Student: The target is UPF0342 protein BM613_05245 from Alicyclobacillaceae, with the sequence MNPYDKAHELVRALRESEEFRAMKKAVEQVGSDEQAKRMILDFHMKQLEFERKRLLGEETSQQDQADLQKLYDVLQLHTAVRDYLRAEYQFGVIVQDIQKIIADALQEVTLDPQ

The starting binder is this nanobody: EVQLVESGGGLVQPGRSLTLSCAASGFIFSLNLMGWYRQAPGKQRELVAAIYSGVTEYADSVKGRFTISRDNAKNSIYLQMNSLRPEDTALYYCAAYNVFSRRFYWGQGTQVTVSS

A model of the two together, with the target as the first chain:
């Protein structure tokens, strides 16, 4: 079984998935709407800071998590931003699942398996 | 795997300009949120500028002086730094964040020193 051929088959399956199509449609709906793009960037910047704290072992509070949820709730009022963030999340689940399948196999051949 | 390599740092006089470059290699170029962080001696790293899908954000201390830009054909981002001040002296890091995998990547940094 040729892994390169199967990788191409995986990409074809991804492109035909409802999650990929929803993500592509959401990108098109945002289009050149600079306000929508800025709202998405602001949300990801807040997510990034939250994840940076976790990765560096810094304390995150219940208030930090609540603030991110409040922002997310406000963003649901903007149709294009709402649809984009939902599509992004759902497609991200598929990407993370595929990455874990690959990562589990790679761990078998590392010098310090965990 | 994403690798980030910064260049363009150096010693410059106050009021002068400098351009930093960061070349990215790896799988997910067009999906990454990219930006510049800096770390001054004895301080924590702080965000300087970020770019996602053509939209930019800046730290208040650099607004109007610094401009981030992205060249997808070269897999690179740039930081144009004008009107440099001694307070801008820091190690500048290129950073990328993959919003789908929620993974964060750093470069090794390039030193900017603003001194008479």
């Amino acid at each position: 079984m040729n892994p390169y051929d199967k990788a191409h088959e995986l990409v074809r399956a991804l492109r035909e998935s409802e999650e990929f199509r929803a993500m592509k449609k959401a990108v098109e709906q945002v289009g050149s709407d600079e306000q929508a793009k800025r709202m998405i960037l602001d949300f990801h910047m807040k997510q990034l800071e939250f994840e940076r704290k976790r990765l560096l072992g810094e304390e995150t509070s219940q208030q930090d998590q609540a603030d991110l949820q409040k922002l997310y709730d406000v963003l649901q009022l903007h149709t294009a931003v709402r649809d984009y963030l939902r599509a992004e999340y759902q497609f991200g689940v598929i990407v993370q699942d595929i990455q874990k399948i690959i990562a589990d196999a790679l761990q078998e051949v590392t010098l310090d398996p965990q | 795997e994403v690798q980030l390599v910064e260049s363009g740092g150096g010693l410059v006089q106050p009021g002068r300009s400098l351009t930093l470059s960061c070349a990215a290699s790896g799988f997910i170029f067009s999906l990454n949120l990219m930006g510049w962080y800096r770390q001054a001696p004895g301080k924590q790293r702080e965000l300087v500028a970020a770019i996602y899908s053509g939209v930019t954000e800046y730290a208040d201390s650099v607004k109007g002086r610094f401009t981030i830009s992205r060249d997808n054909a070269k897999n690179s981002i740039y930081l144009q730094m004008n009107s440099l001040r001694p307070e801008d002296t820091a190690l500048y890091y290129c950073a990328a964040y993959n919003v789908f995998s929620r993974r964060f990547y750093w470069g090794q940094g390039t030193q900017v020193t603003v001194s008479s």

Tutor: All the structures and binding outcomes we discuss are computed predictions, not measurements.

Student: The first round edits the binder from V to I at position 99, where valine touches the target's H44 and E88. What happens?

Tutor: Predicted affinity is about the same, so the starting design remains the template, the best design so far. Isoleucine meets the same residues, and its extra carbon seems to add little.

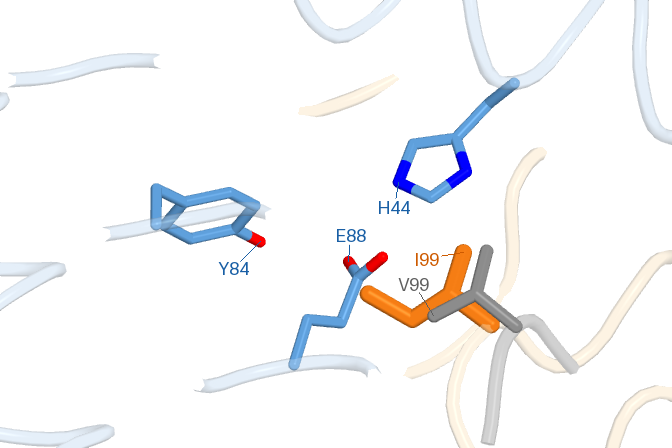
V to I at binder position 99, with the old side chain gray, the new one orange, and target H44, Y84 and E88 blue. In every panel, a dashed line is a polar contact in that particular model; the text goes by what most predictions agree on, which may be fewer bonds.

Student: What about V to L at position 55? That valine rests against the target's K37, R38 and L41.

Tutor: The design is expected to bind about as well, and the template stays. Leucine keeps target K37 and L41 but loses R38, which suggests that a similar aliphatic side chain can serve here.

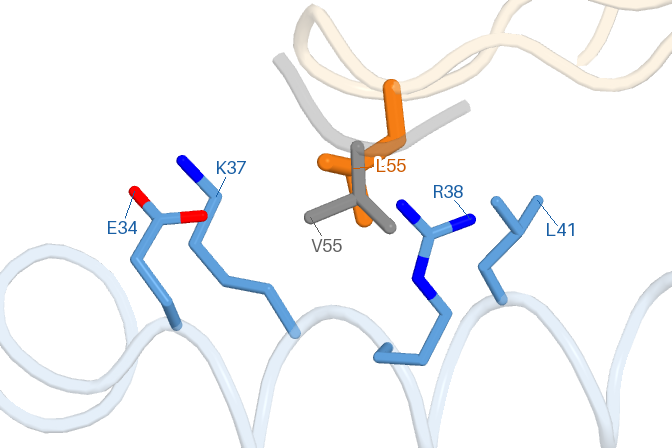
V to L at binder position 55, beside target E34, K37, R38 and L41.

Student: Next is Y to T at position 52. The tyrosine touches target I40 and L41 and hydrogen-bonds to Y84.

Tutor: Predicted binding hardly moves, so the edit is not kept. Threonine retains only target L41. The binder's Y97 and F104 gain contact with target E51 and R52, respectively, which may offset the loss.

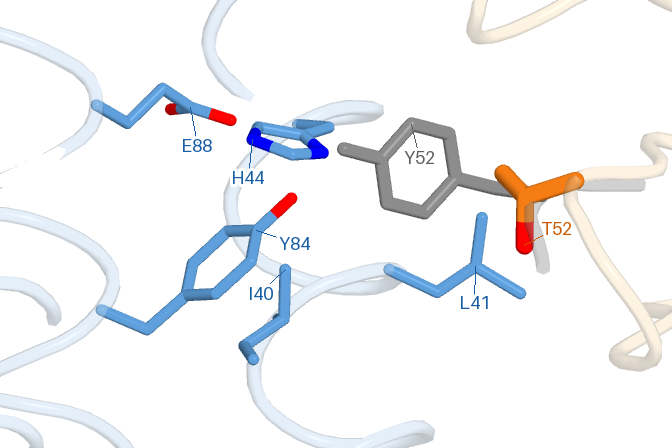
Y to T at binder position 52, near target I40, L41, Y84 and E88.

Student: This round combines V to I at position 55, S to G at position 101 and R to N at position 102. On the target, the valine meets K37, R38 and L41, the serine grazes Q96 and Q99, and the arginine forms a salt bridge with E51.

Tutor: Together they leave predicted affinity about level, and none is kept. Isoleucine loses target R38, glycine only skims Q96, and asparagine touches E51 without the charge pairing. Target F91 loses the binder's F100 but gains its L31. Gains and losses may cancel, though the individual effects cannot be separated.

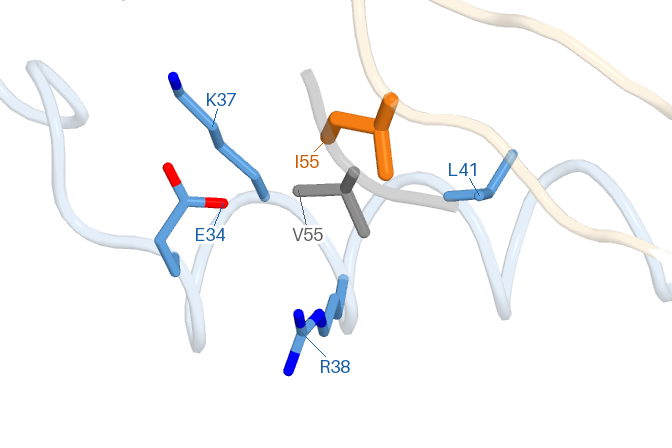
V to I at binder position 55, beside target E34, K37, R38 and L41.

Student: And V to H at position 99, replacing the valine against target H44 and E88?

Tutor: It is expected to be an equivalent binder, so valine stays. Histidine hydrogen-bonds to target E88 but leaves H44, and the binder's F100 loses its backbone hydrogen bond to target Q96. That looks like an even trade.

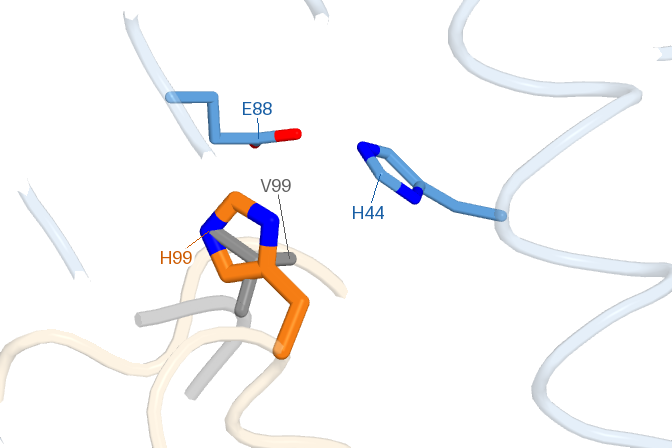
V to H at binder position 99, with target H44 and E88.

Student: How does L to D at position 33 fare? The leucine lies against target H44 and M45.

Tutor: There is no clear change in predicted affinity, and the template stands. Aspartate keeps both contacts, adds target L41 and hydrogen-bonds to H44. The salt bridge between binder E57 and target R38 disappears, however, perhaps cancelling the gain.

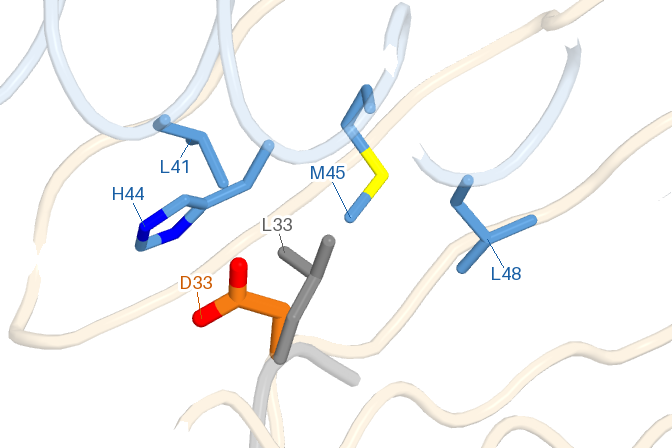
L to D at binder position 33, among target L41, H44, M45 and L48.

Student: What about S to N at position 101, where serine only brushes target Q96 and Q99?

Tutor: The design is predicted to bind much as before, so the edit is dropped. Asparagine contacts target Q96 and hydrogen-bonds to Q99, while binder F100 loses target M23. A new hydrogen bond may bring little when it replaces bonds to water.

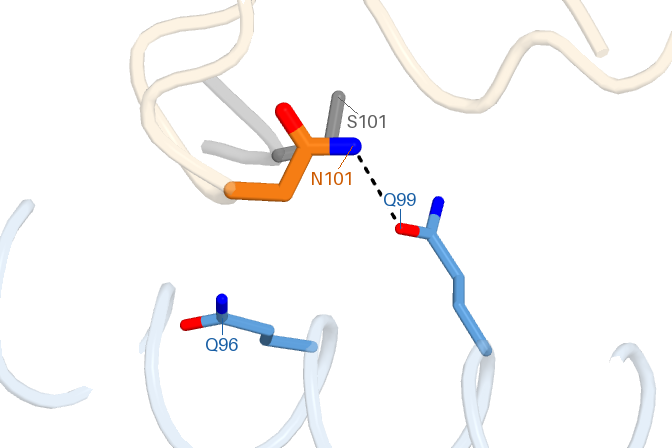
S to N at binder position 101, with target Q96 and Q99.

Student: Next comes Y to W at position 97, in CDR3. The tyrosine leans on target L48.

Tutor: This design is predicted to bind better and becomes the template. Tryptophan spreads across target H44, Q47, L48 and E51, with a hydrogen bond to H44. The binder's framework Y37 also gains a hydrogen bond to target E49. The larger ring probably covers this stretch of helix more fully.

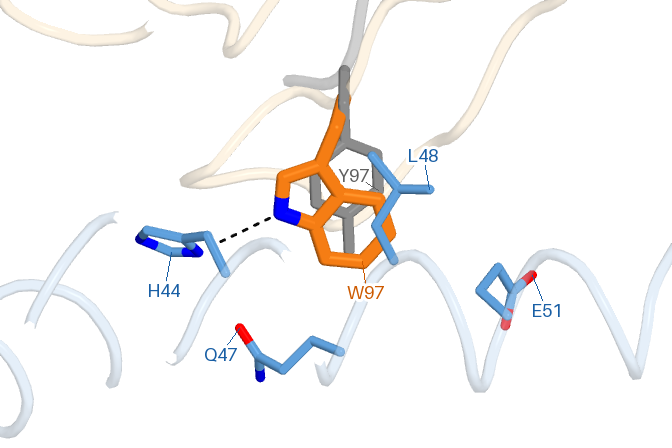
Y to W at binder position 97, against target H44, Q47, L48 and E51.

Student: Now take I to S at position 28, S to Q at position 101 and F to A at position 104. The isoleucine has no lasting target contact, the serine skims target Q96 and Q99, and the phenylalanine meets target L48, R52 and L55.

Tutor: Predicted affinity is higher, and all three edits enter the template. Serine 28 makes no steady contact either, glutamine hydrogen-bonds to target Q99, and alanine sits against target E51. The binder's Y52 also picks up target I40 and L41. Glutamine's reach or the removal of a bulky ring could help the binder settle, but no single edit can take the credit.

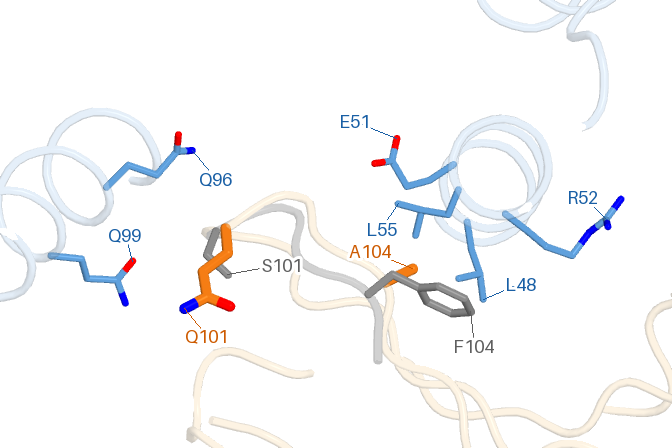
F to A at binder position 104 and S to Q at 101, with target L48, E51, R52, L55, Q96 and Q99.

Student: What does Y to H at position 52 do? Here tyrosine contacts target I40 and L41 and hydrogen-bonds to Y84.

Tutor: It is expected to give a weaker binder, so tyrosine stays. Histidine holds only target L41. Its shorter reach may matter on this template, although threonine loses the same contacts on the starting design without a clear cost.

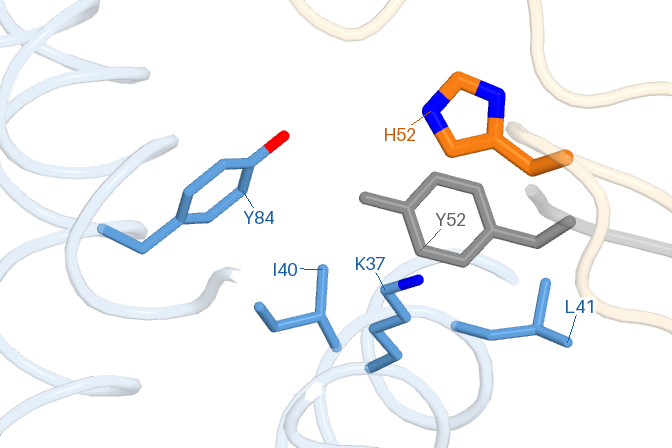
Y to H at binder position 52, near target K37, I40, L41 and Y84.

Student: And V to Y at position 55, where valine sits against target K37, R38 and L41?

Tutor: Predicted affinity is far lower, and the template is unchanged. Tyrosine touches the same residues, but binder W97 loses its hydrogen bond to target H44. The ring may be too bulky here and shift the binder, though the contacts alone don't explain so large a drop.

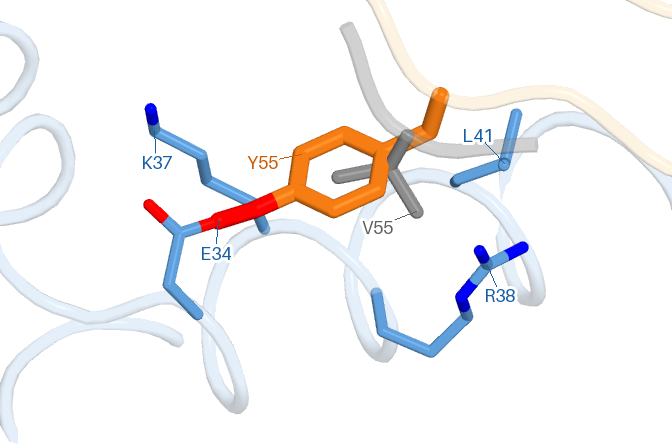
V to Y at binder position 55, beside target E34, K37, R38 and L41.

Student: This round has V to Y at position 99, F to W at position 100 and Q to I at position 101. On the target, the valine touches H44 and E88, and the glutamine hydrogen-bonds to Q99. The phenylalanine meets M23, E88, F91 and G92, with a backbone hydrogen bond to Q96.

Tutor: The combination is predicted to bind far worse and is discarded. Tyrosine adds a hydrogen bond to target Y84, but tryptophan loses G92 and Q96, and isoleucine touches Q99 without bonding to it. Binder W97 also loses its hydrogen bonds to target H44 and Q47. Larger rings may distort CDR3, but the blame cannot be divided among the edits.

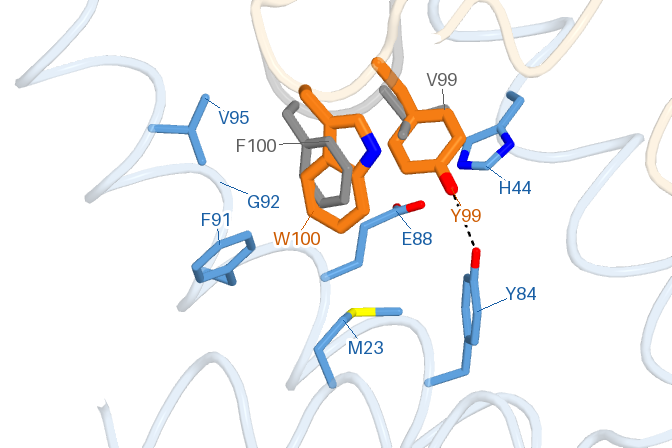
F to W at binder position 100 and V to Y at 99, with target M23, H44, Y84, E88, F91 and G92.

Student: What about F to L at position 100 alone? Again, phenylalanine contacts target M23, E88, F91 and G92 and has the backbone bond to Q96.

Tutor: That is expected to be a stronger binder, and it becomes the template. Leucine keeps target F91, G92 and the Q96 bond, giving up M23 and E88. In the binder's framework, Y37 now reaches target R52, while R45 moves away from that like charge and meets target L56. The smaller side chain may let the whole nanobody sit more comfortably.

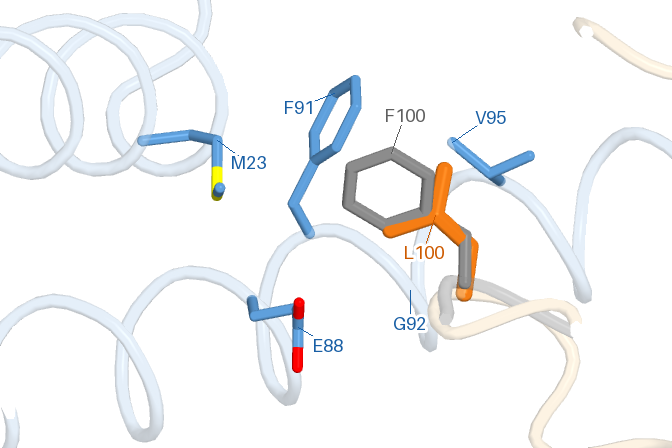
F to L at binder position 100, among target M23, E88, F91, G92 and V95.

Student: Next is V to R at position 55, replacing the valine beside target K37, R38 and L41.

Tutor: The design is predicted to bind much worse, so valine remains. Arginine forms a salt bridge with target E34 and still touches K37, but it leaves L41 and lies near the positive R38. Binder T56 also loses its backbone hydrogen bond to R38. Repulsion and lost hydrophobic contact probably outweigh the new bridge.

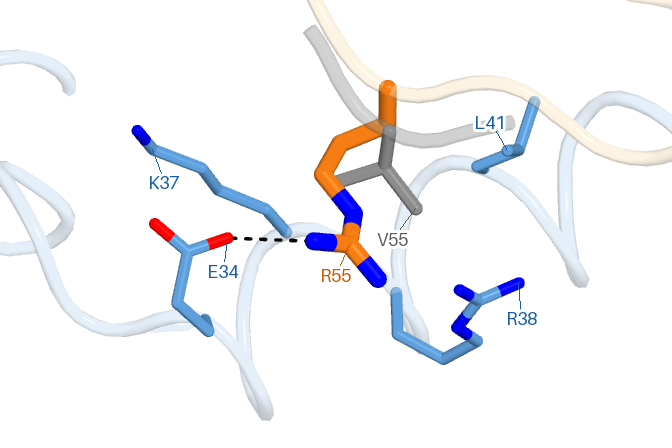
V to R at binder position 55, beside target E34, K37, R38 and L41.

Student: How about W to Y at position 97, restoring the original residue? Tryptophan now covers target H44, Q47, L48 and E51 and hydrogen-bonds to Q47.

Tutor: Predicted affinity is essentially unchanged, and the template keeps tryptophan. Tyrosine reaches only target Q47 and L48. Tryptophan's earlier advantage seems to depend on context, perhaps because its hydrogen bond to H44 is already absent from this template.

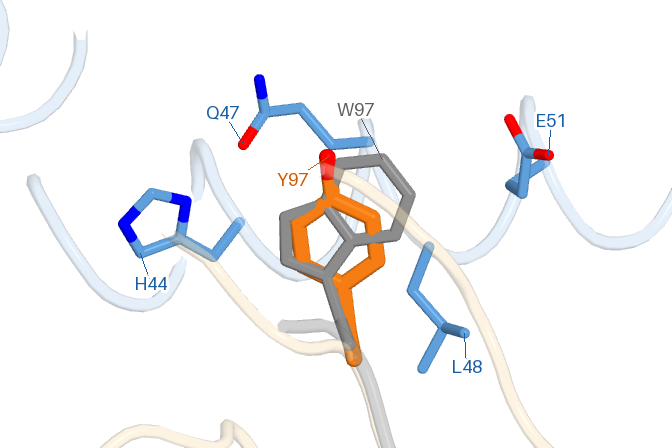
W to Y at binder position 97, against target H44, Q47, L48 and E51.

Student: Now consider L to V at position 33, E to R at position 57 and L to F at position 100. Binder L33 touches target H44 and M45. The glutamate pairs with target R38, touches M45 and lies near the negative D42. Binder L100 meets target F91 and G92, with the backbone bond to Q96.

Tutor: The result is expected to bind about as well as the template, which stays. Valine keeps the same contacts, arginine makes its salt bridge with target D42 instead, and phenylalanine adds target M23, E88 and V95. Since leucine is favored over phenylalanine at 100 as a single edit, the other edits may be compensating.

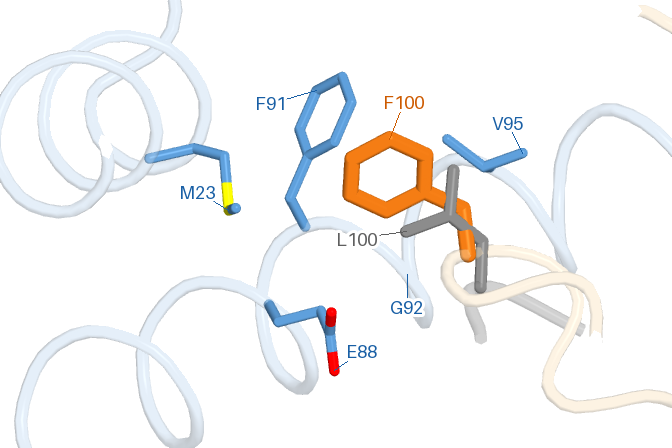
L to F at binder position 100, among target M23, E88, F91, G92 and V95.

Student: And L to V at position 33 by itself, where leucine contacts target H44 and M45?

Tutor: Predicted binding is neither better nor worse, so leucine stays. Valine touches target L41 and H44, while binder Y37 takes over M45 and lets go of E49 and R52. The contacts seem to be redistributed without net gain.

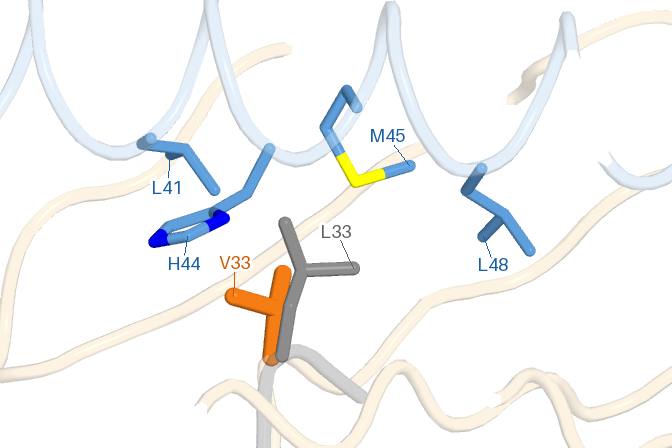
L to V at binder position 33, among target L41, H44, M45 and L48.

Student: What does Y to H at position 52 do on this template? Tyrosine now touches target I40, L41 and H44 and hydrogen-bonds to Y84 and E88.

Tutor: This time predicted affinity stays about level, and tyrosine is retained. Histidine keeps target L41 and H44 without the hydrogen bonds. The contacts don't explain why it is tolerated here and not earlier.

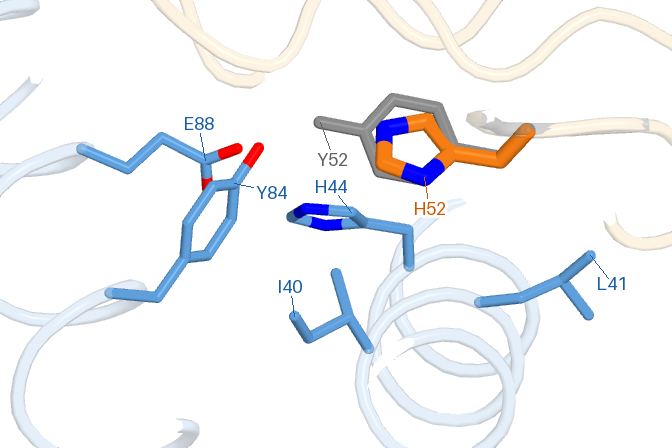
Y to H at binder position 52, near target I40, L41, H44, Y84 and E88.

Student: And V to Y at position 55 on this template, with valine still against target K37, R38 and L41?

Tutor: Once more it is expected to be a far weaker binder, and the edit is dropped. Tyrosine keeps those neighbors, while binder R45 loses target L56. Excess bulk remains a plausible cause, though the contacts show little of it.

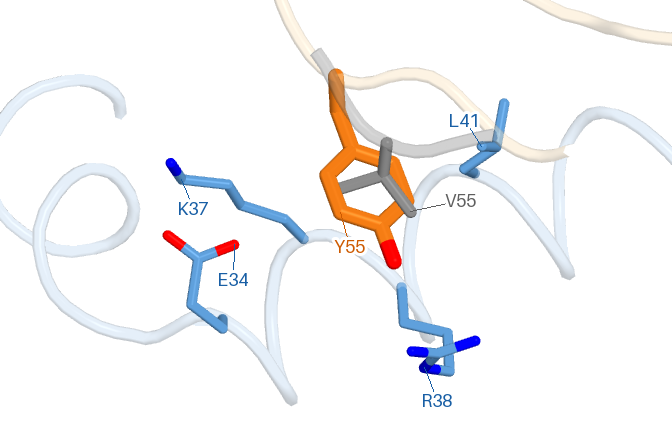
V to Y at binder position 55, with target E34, K37, R38 and L41.

Student: Which design is best overall?

Tutor: It is the current template: EVQLVESGGGLVQPGRSLTLSCAASGFSFSLNLMGWYRQAPGKQRELVAAIYSGVTEYADSVKGRFTISRDNAKNSIYLQMNSLRPEDTALYYCAAWNVLQRRAYWGQGTQVTVSS

It carries I to S at position 28, Y to W at 97, F to L at 100, S to Q at 101 and F to A at 104. It is predicted to bind far better than the start, with moderate confidence in the modelled interface.

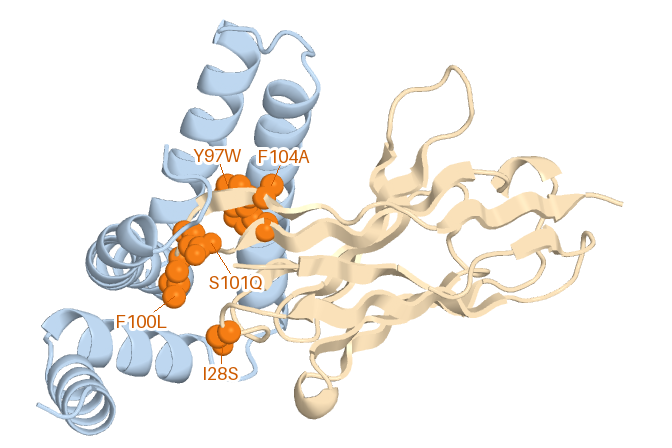
The whole final complex, with the target pale blue, the binder pale orange and the side chains that differ from the start as orange spheres.

Student: So what does this target want from a binder?

Tutor: The predictions favor hydrophobic contact along its helices, supported by hydrogen bonds. In CDR3, that means leucine at 100 against target F91 and G92, and an aromatic ring at 97 over target L48, with tryptophan matching or beating tyrosine. Valine suffices at 99. Glutamine at 101, bonded to target Q99, and alanine at 104 are favored only as a group with serine at 28.

In CDR2, the predictions favor a compact aliphatic residue at 55, against target K37 and L41. Tyrosine is the safest choice at 52, reaching target Y84, and binder T56 and E57 hold target R38. Position 33, by target H44 and M45, is tolerant, while the framework's Y37, R45 and W106 extend the interface toward target R52 and L56.

The things to avoid are tyrosine or arginine at 55, and the combination of larger rings at 99 and 100 with isoleucine at 101. An added hydrogen bond or salt bridge does not by itself promise higher predicted affinity.